Target, ribosome-binding factor A from Gammaproteobacteria: MPKDFSRTSRLGEQIQREVARMIQFDMKDPRLGLVTLNYVKVAKDLGYADLYFTVMGARGESDAEIRTQTSRILNDAAGYLRSELARILTTRVTPQLRFHYDESMDRGHHLTGLIKRAMAEDALHEKDSDKD

Starting binder, a nanobody of 122 residues: QVQLQESGGGLVQPGGSLRLSCAASGFTLPVPQDSWVRQAPGEGREWVSRIFVRDDSTYYADSVKGRFTIARDNVKNTLYLLMDSLKSDDTAVYYCARLDLDEATGFQRLYWGQGTQVTVSS

Folding the sequences together gives this model.
Amino acid sequence: MPKDFSRTSRLGEQIQREVARMIQFDMKDPRLGLVTLNYVKVAKDLGYADLYFTVMGARGESDAEIRTQTSRILNDAAGYLRSELARILTTRVTPQLRFHYDESMDRGHHLTGLIKRAMAEDALHEKDSDKD
Amino acid sequence: QVQLQESGGGLVQPGGSLRLSCAASGFTLPVPQDSWVRQAPGEGREWVSRIFVRDDSTYYADSVKGRFTIARDNVKNTLYLLMDSLKSDDTAVYYCARLDLDEATGFQRLYWGQGTQVTVSS
Repeated sequence: MPKDFSRTSRLGEQIQREVARMIQFDMKDPRLGLVTLNYVKVAKDLGYADLYFTVMGARGESDAEIRTQTSRILNDAAGYLRSELARILTTRVTPQLRFHYDESMDRGHHLTGLIKRAMAEDALHEKDSDKD
Repeated sequence: QVQLQESGGGLVQPGGSLRLSCAASGFTLPVPQDSWVRQAPGEGREWVSRIFVRDDSTYYADSVKGRFTIARDNVKNTLYLLMDSLKSDDTAVYYCARLDLDEATGFQRLYWGQGTQVTVSS
């Protein structure tokens, strides 16, 4: 478990970085709201990476419609995103990407939970006086 | 420290216009996107408009298309929302929001201003 956790966790973090960058800088679908990737799980055999997201959509659509539409857009782009990712990763196999809405954080606290996870990760990796 | 400060809200009649401003400080540029978000009384927050840093591409929620215009002045580090043909449904607190990305870690941070009240009432 420790070796598998370390390898897949590191790859998951790299996938999260690169995919978040591509979503924020390059994906311009007007139906795509404010998407935040919360975490990534990579299968042990590297066959799949499951990416969990939250989204803030426009008023006038139900939360269910926003989640379904966002999931469709991200998963329709999964092949393109995987191809770009393959140019960056050092592994011989690039996982197939699957996007899921992060239901664990839906009850009005998803942004706060994301901030807490990121701050915990920053505390482990850097000592930055500009952070709390 | 990172700060976002909205201004320009107020009370207007239906059909009126307002210009909102958001002054930003303490950010390392470039920031991928800036947004305007609103929260009507008793409701959750929803995005209204978004602008991308690389090419100034703009996007709008269907409820405000053709009436609102987002603009960004990178020299002044200021985000604007020009609101025309205001309706009572536009009554809300308007926030500027900045979804920052730390490219080294992949950490995404959503920053909010304090908000500015827009009230559309006859």

The site on the target spans a helix bearing R21, Q24, F25 and D26, a loop from M27 to G33, a strand from L34 to L37, and the stretch from M56 to R59. All structures and binding outcomes here are computed predictions, not laboratory measurements. Numbering is sequential along each chain and follows no antibody scheme. Mutations are always in the binder, and each variant is made from and compared with the best design so far, called the reference.

Is it true that R109Y would impair recognition of the target?

Result: True, recognition is predicted to suffer, and the reference stays. R109, in CDR3, has no lasting contact with the target, and the variant cannot be placed reliably, so contacts do not explain the loss.

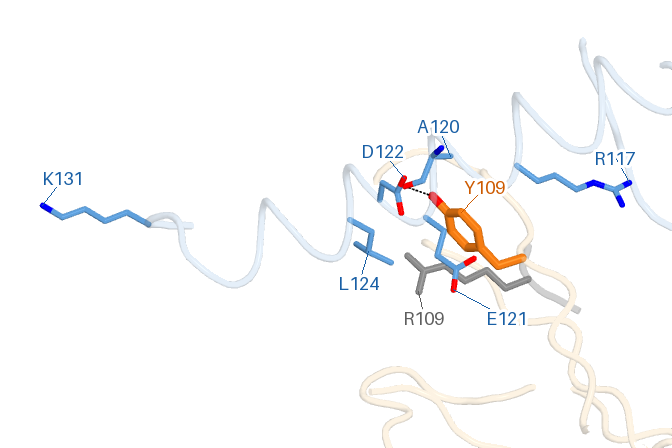
R109Y, with the old side chain in gray, the new one in orange, and target residues including R117, E121 and L124 in blue. Dashes in these pictures mark polar contacts in a single prediction; the discussion ignores those that don't recur across predictions.

Is the L110W variant worse at binding than the reference?

Result: No, it is predicted to be better, and it becomes the reference. In CDR3, L110 makes no persistent contact, whereas W110 rests against target L34 and hydrogen-bonds to the backbone of V35. The larger indole probably suits this strand by offering both a nonpolar face and an NH donor. The gain comes despite a lost salt bridge between binder E103 and target R21.

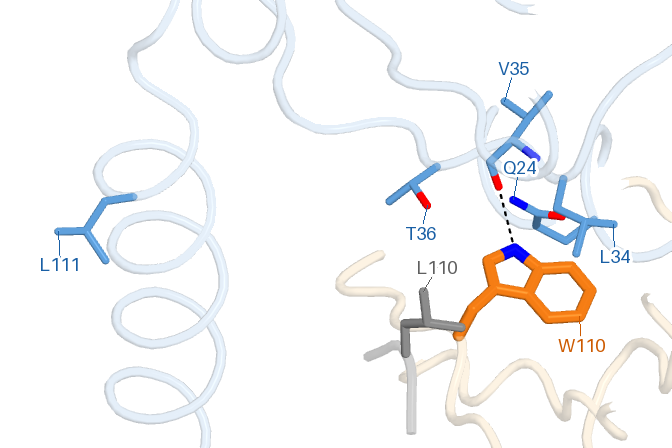
L110W beside target Q24, L34, V35 and T36.

For binding, is G106R an improvement or a regression?

Result: A predicted regression, so glycine stays. G106 in CDR3 only grazes target Q16, R17 and A20. Arginine forms a salt bridge with target E13 but brings its positive charge close to R17, and the binder shifts position. Bulk or repulsion may outweigh the new ion pair.

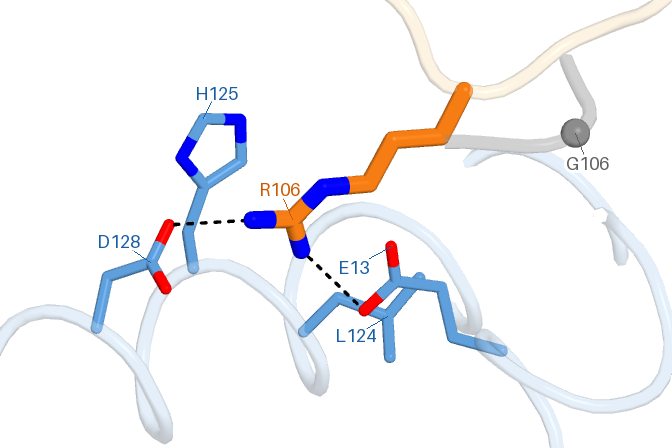
G106R with target E13, L124, H125 and D128, the old binder overlaid on the new pose.

Is F52Y+S57T an upgrade over the reference?

Result: Yes, a predicted upgrade, and both CDR2 mutations are carried forward. F52 lies against target F25 and K28; Y52 keeps the K28 contact and hydrogen-bonds to the M27 backbone, presumably through its added hydroxyl. At binder position 57, a hydrogen bond to K28 gives way to packing against it. Neither mutation can be credited alone.

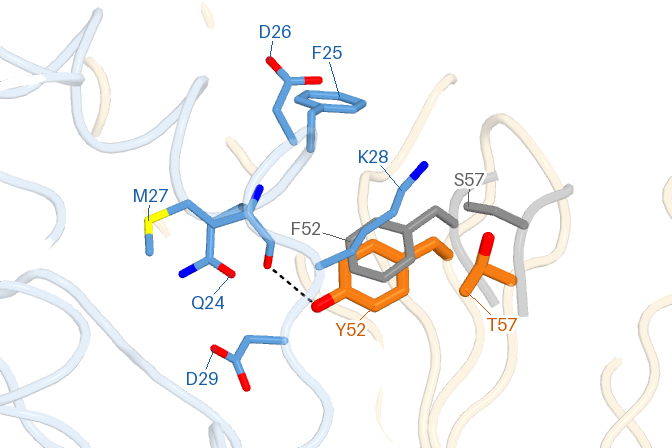
F52Y+S57T along target residues Q24 to D29.

Is Y59L worth making?

Result: Probably, yes. A gain in binding is predicted, and this becomes the reference. Y59 in CDR2 covers target K28, D29 and P30, while leucine touches only K28. However, binder W47 now reaches P30 and the L32 backbone, and binder R50 bonds to the G33 backbone. The smaller side chain may let these neighbours settle onto the loop, although some framework contacts with target M56 and A58 disappear.

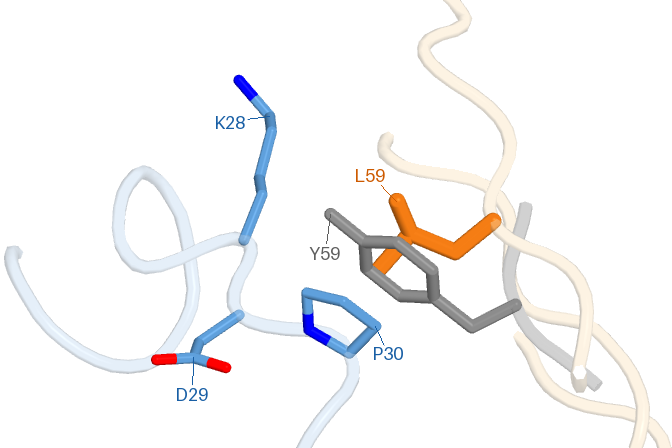
Y59L next to target K28, D29 and P30.

After Y52K+W110L, does binding go down?

Result: Yes, predicted binding falls sharply, and the reference stands. The pair removes the ring lying on target K28 and the indole that engages L34 and V35, and no reliable pose emerges. Undoing the favorable L110W likely contributes, and lysine may be repelled by K28, but their shares cannot be separated.

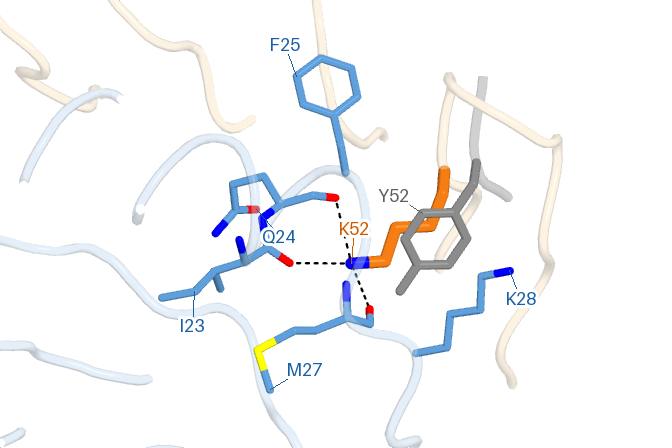
Y52K amid target Q24, F25, M27 and K28.

Q33Y+S35G would impair recognition of the target: true or false?

Result: True, modelled recognition weakens, and neither CDR1 mutation is kept. Q33 hydrogen-bonds to both the side chain and backbone of target Q24. Tyrosine leans on target L34 instead, while glycine gives up the contact S35 has with that residue. Binder W110 also switches its hydrogen bond from the V35 backbone to T36. The new packing seems a poor trade for the original bonds.

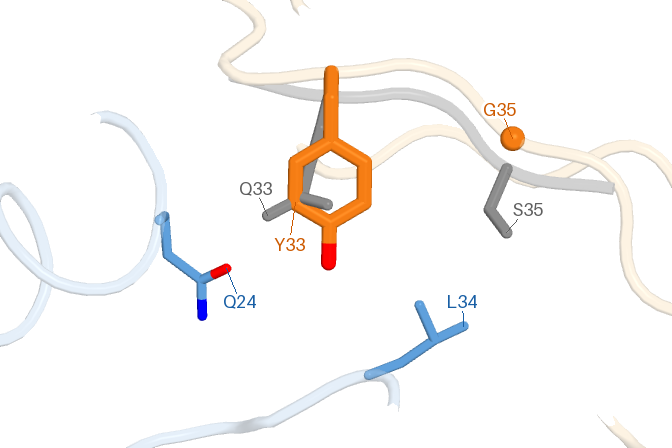
Q33Y+S35G with target Q24 and L34.

Does the P32E+R54G variant bind worse than the reference?

Result: Yes, it is computed to be worse and is set aside. P32 in CDR1 touches target Q24 and F25, but glutamate retains only F25. In CDR2, glycine loses both R54's packing on F25 and its salt bridge with target D26. The binder shifts, and its Q33 and W47 lose hydrogen bonds to the target backbone. Either mutation could be responsible.

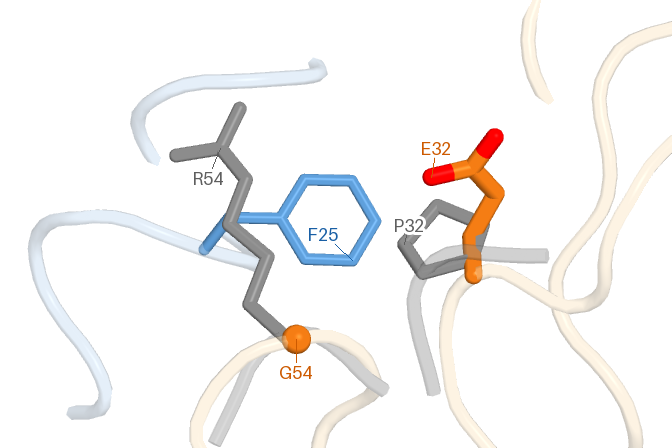
P32E+R54G near target F25, the old binder overlaid on the new pose.

Is R54Y an improvement or a regression in binding?

Result: Neither; it is predicted to perform on par, and R54 stays. Tyrosine still lies against target F25, shedding both the salt bridge to D26 and the like-charge encounter with R21. Those electrostatic effects may cancel, or the packing may be what matters most here.

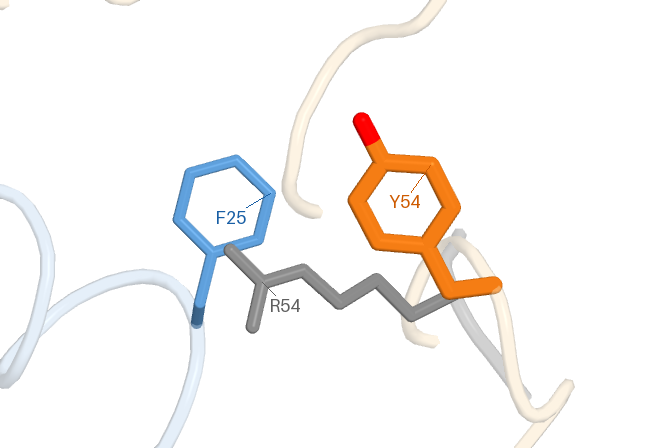
R54Y and target F25, with the old binder superimposed on the new pose.

Would E103Q upgrade binding?

Result: No, it is a predicted sideways move, leaving the reference unchanged. At this CDR3 position, the similarly shaped glutamate and glutamine both rest on target F25. The reference already lacks the salt bridge to target R21, which may be why the charge seems dispensable.

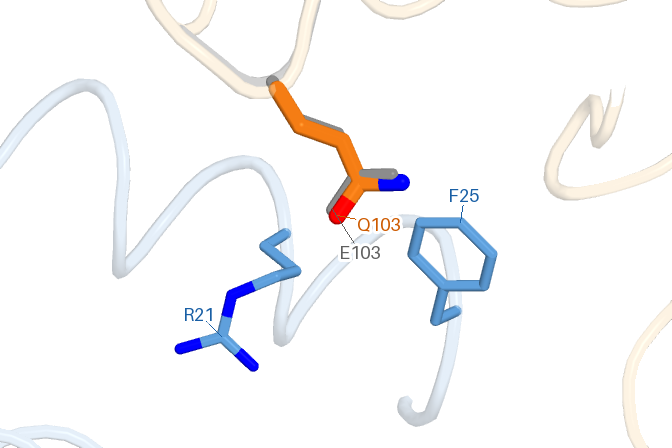
E103Q beside target R21 and F25.

Would R50Y+L99F be worthwhile?

Result: Probably not; binding is predicted to fall steeply, and the pair is dropped. R50 in CDR2 hydrogen-bonds to the backbone of target D29, L32 and G33, while L99 in CDR3 sits against Q24. The variant has no dependable pose to inspect. Plausibly, tyrosine cannot replace arginine's several donors, and phenylalanine may crowd Q24.

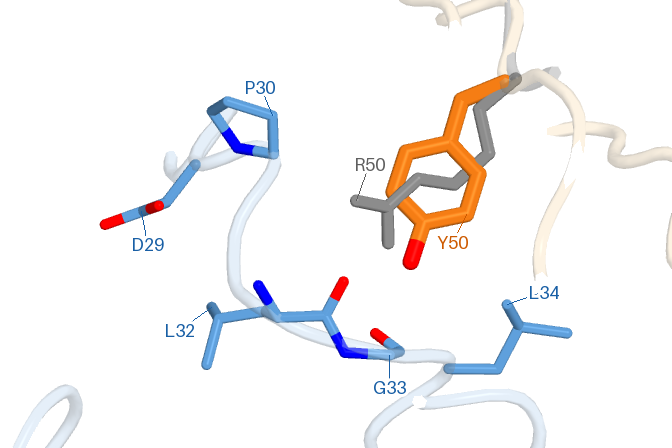
R50Y with target D29, P30, L32 and G33, the variant overlaid on the earlier design's pose.

Does binding drop with T57E+L99Q?

Result: Yes, it is expected to drop, so the reference holds. Both positions keep their packing and add a polar interaction: E57 a salt bridge with target K28, and Q99 a hydrogen bond with target Q24. Elsewhere, binder S35 loses contact with L34, and binder E103 with F25. The new bonds may not repay the cost of stripping water from these polar groups.

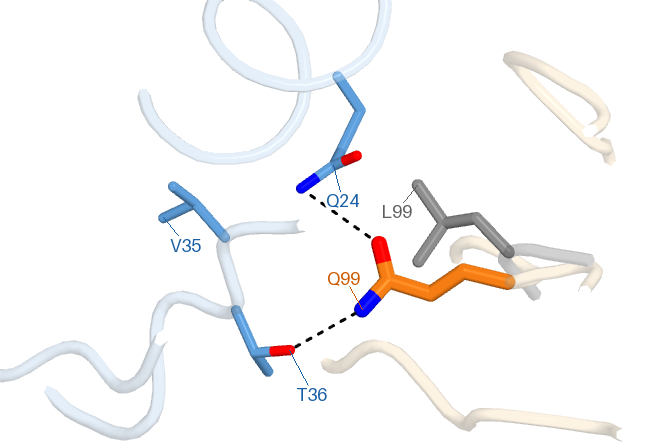
L99Q with target Q24, V35 and T36.

G106Q would impair recognition of the target. True?

Result: True, and the predicted loss is large, so G106 remains. In the reference, its backbone hydrogen-bonds to target Q16. Glutamine instead bonds to E13 and presses against E13 and R17, while binder L101 loses its contact with target F25. Since both arginine and neutral glutamine fare poorly, glycine's small size or backbone freedom is a likelier explanation than charge alone.

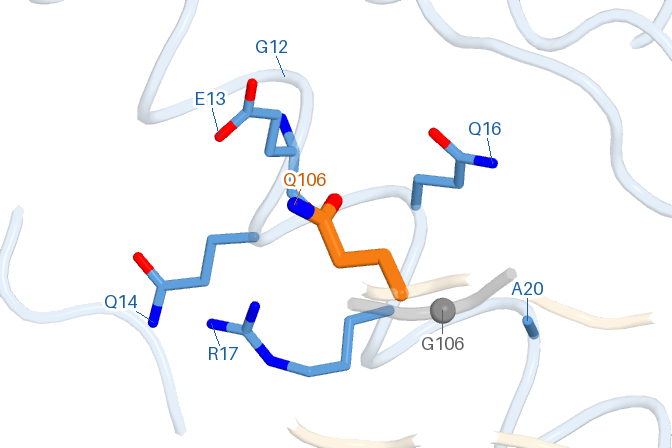
G106Q facing target E13, Q16, R17 and A20.

Is the L99V+D100T variant a worse binder than the reference?

Result: No, it is predicted to be better and becomes the reference. In CDR3, the shorter V99 still touches target Q24, and position 100 has no stable contact before or after. Binder Y52 regains its bond to the target M27 backbone, and framework E46 and W47 engage target R59. The benefit may be indirect, through the shape of CDR3, and cannot be assigned to either mutation.

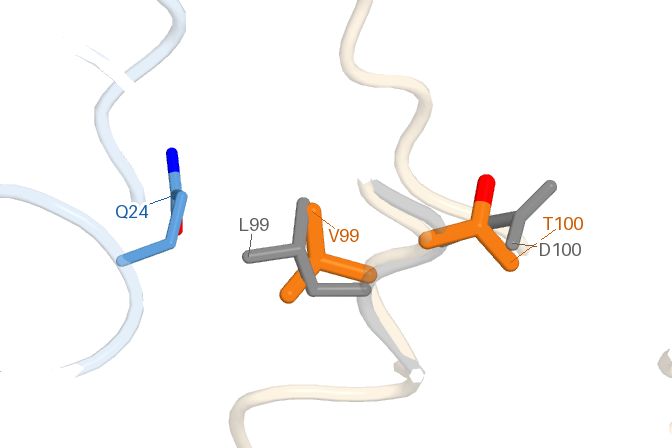
L99V+D100T near target Q24, the old binder overlaid on the new pose.

In terms of binding, is P32S an improvement or a regression?

Result: A large predicted regression, so proline stays. Serine keeps the contact with target F25 but loses Q24. In CDR3, Q108 also loses its hydrogen bond to Q24 and its packing on L37, and W110 its bond to the V35 backbone. Proline's rigid ring may hold CDR1 in a shape that supports the wider interface.

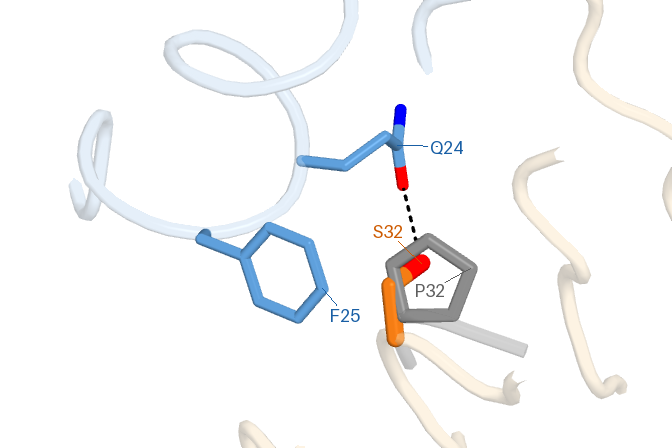
P32S beside target Q24 and F25.

The best design carries F52Y+S57T+Y59L+L99V+D100T+L110W. It is predicted to bind far better than the start, and its interface is modelled with confidence.

Its sequence: QVQLQESGGGLVQPGGSLRLSCAASGFTLPVPQDSWVRQAPGEGREWVSRIYVRDDTTLYADSVKGRFTIARDNVKNTLYLLMDSLKSDDTAVYYCARVTLDEATGFQRWYWGQGTQVTVSS

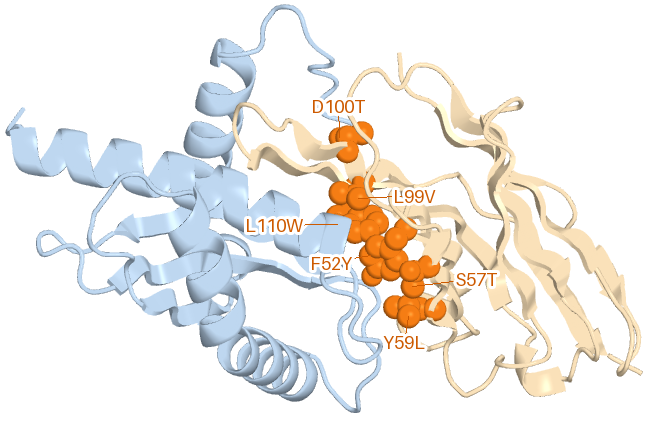
The whole final complex, with the target in pale blue, the binder in pale orange, and side chains that differ from the start as orange spheres.

Against this target, the predictions favor a binder that combines close packing with hydrogen bonds to exposed backbone. On the target strand, that means tryptophan at binder position 110, covering L34 and M56 and bonding to V35, alongside glutamine at 108 bonding to L37. On the target loop, it means the donors of binder W47, R50 and Y52, with T57, a modestly sized L59 and an acidic D55 around target K28. At the helix, the preferred design surrounds target Q24 with a rigid P32, hydrogen-bonding Q33 and Q108, and a compact, nonpolar V99. Charge appears optional at binder positions 54 and 103, where the replacements keep contact with target F25.

The predictions disfavor long side chains at binder position 106, serine at 32 and tyrosine at 109. On the weaker evidence of paired mutations, they also discourage tyrosine at 33 or 50, lysine at 52, and aromatic or polar residues at 99. A new salt bridge is not in itself a sign of better predicted binding.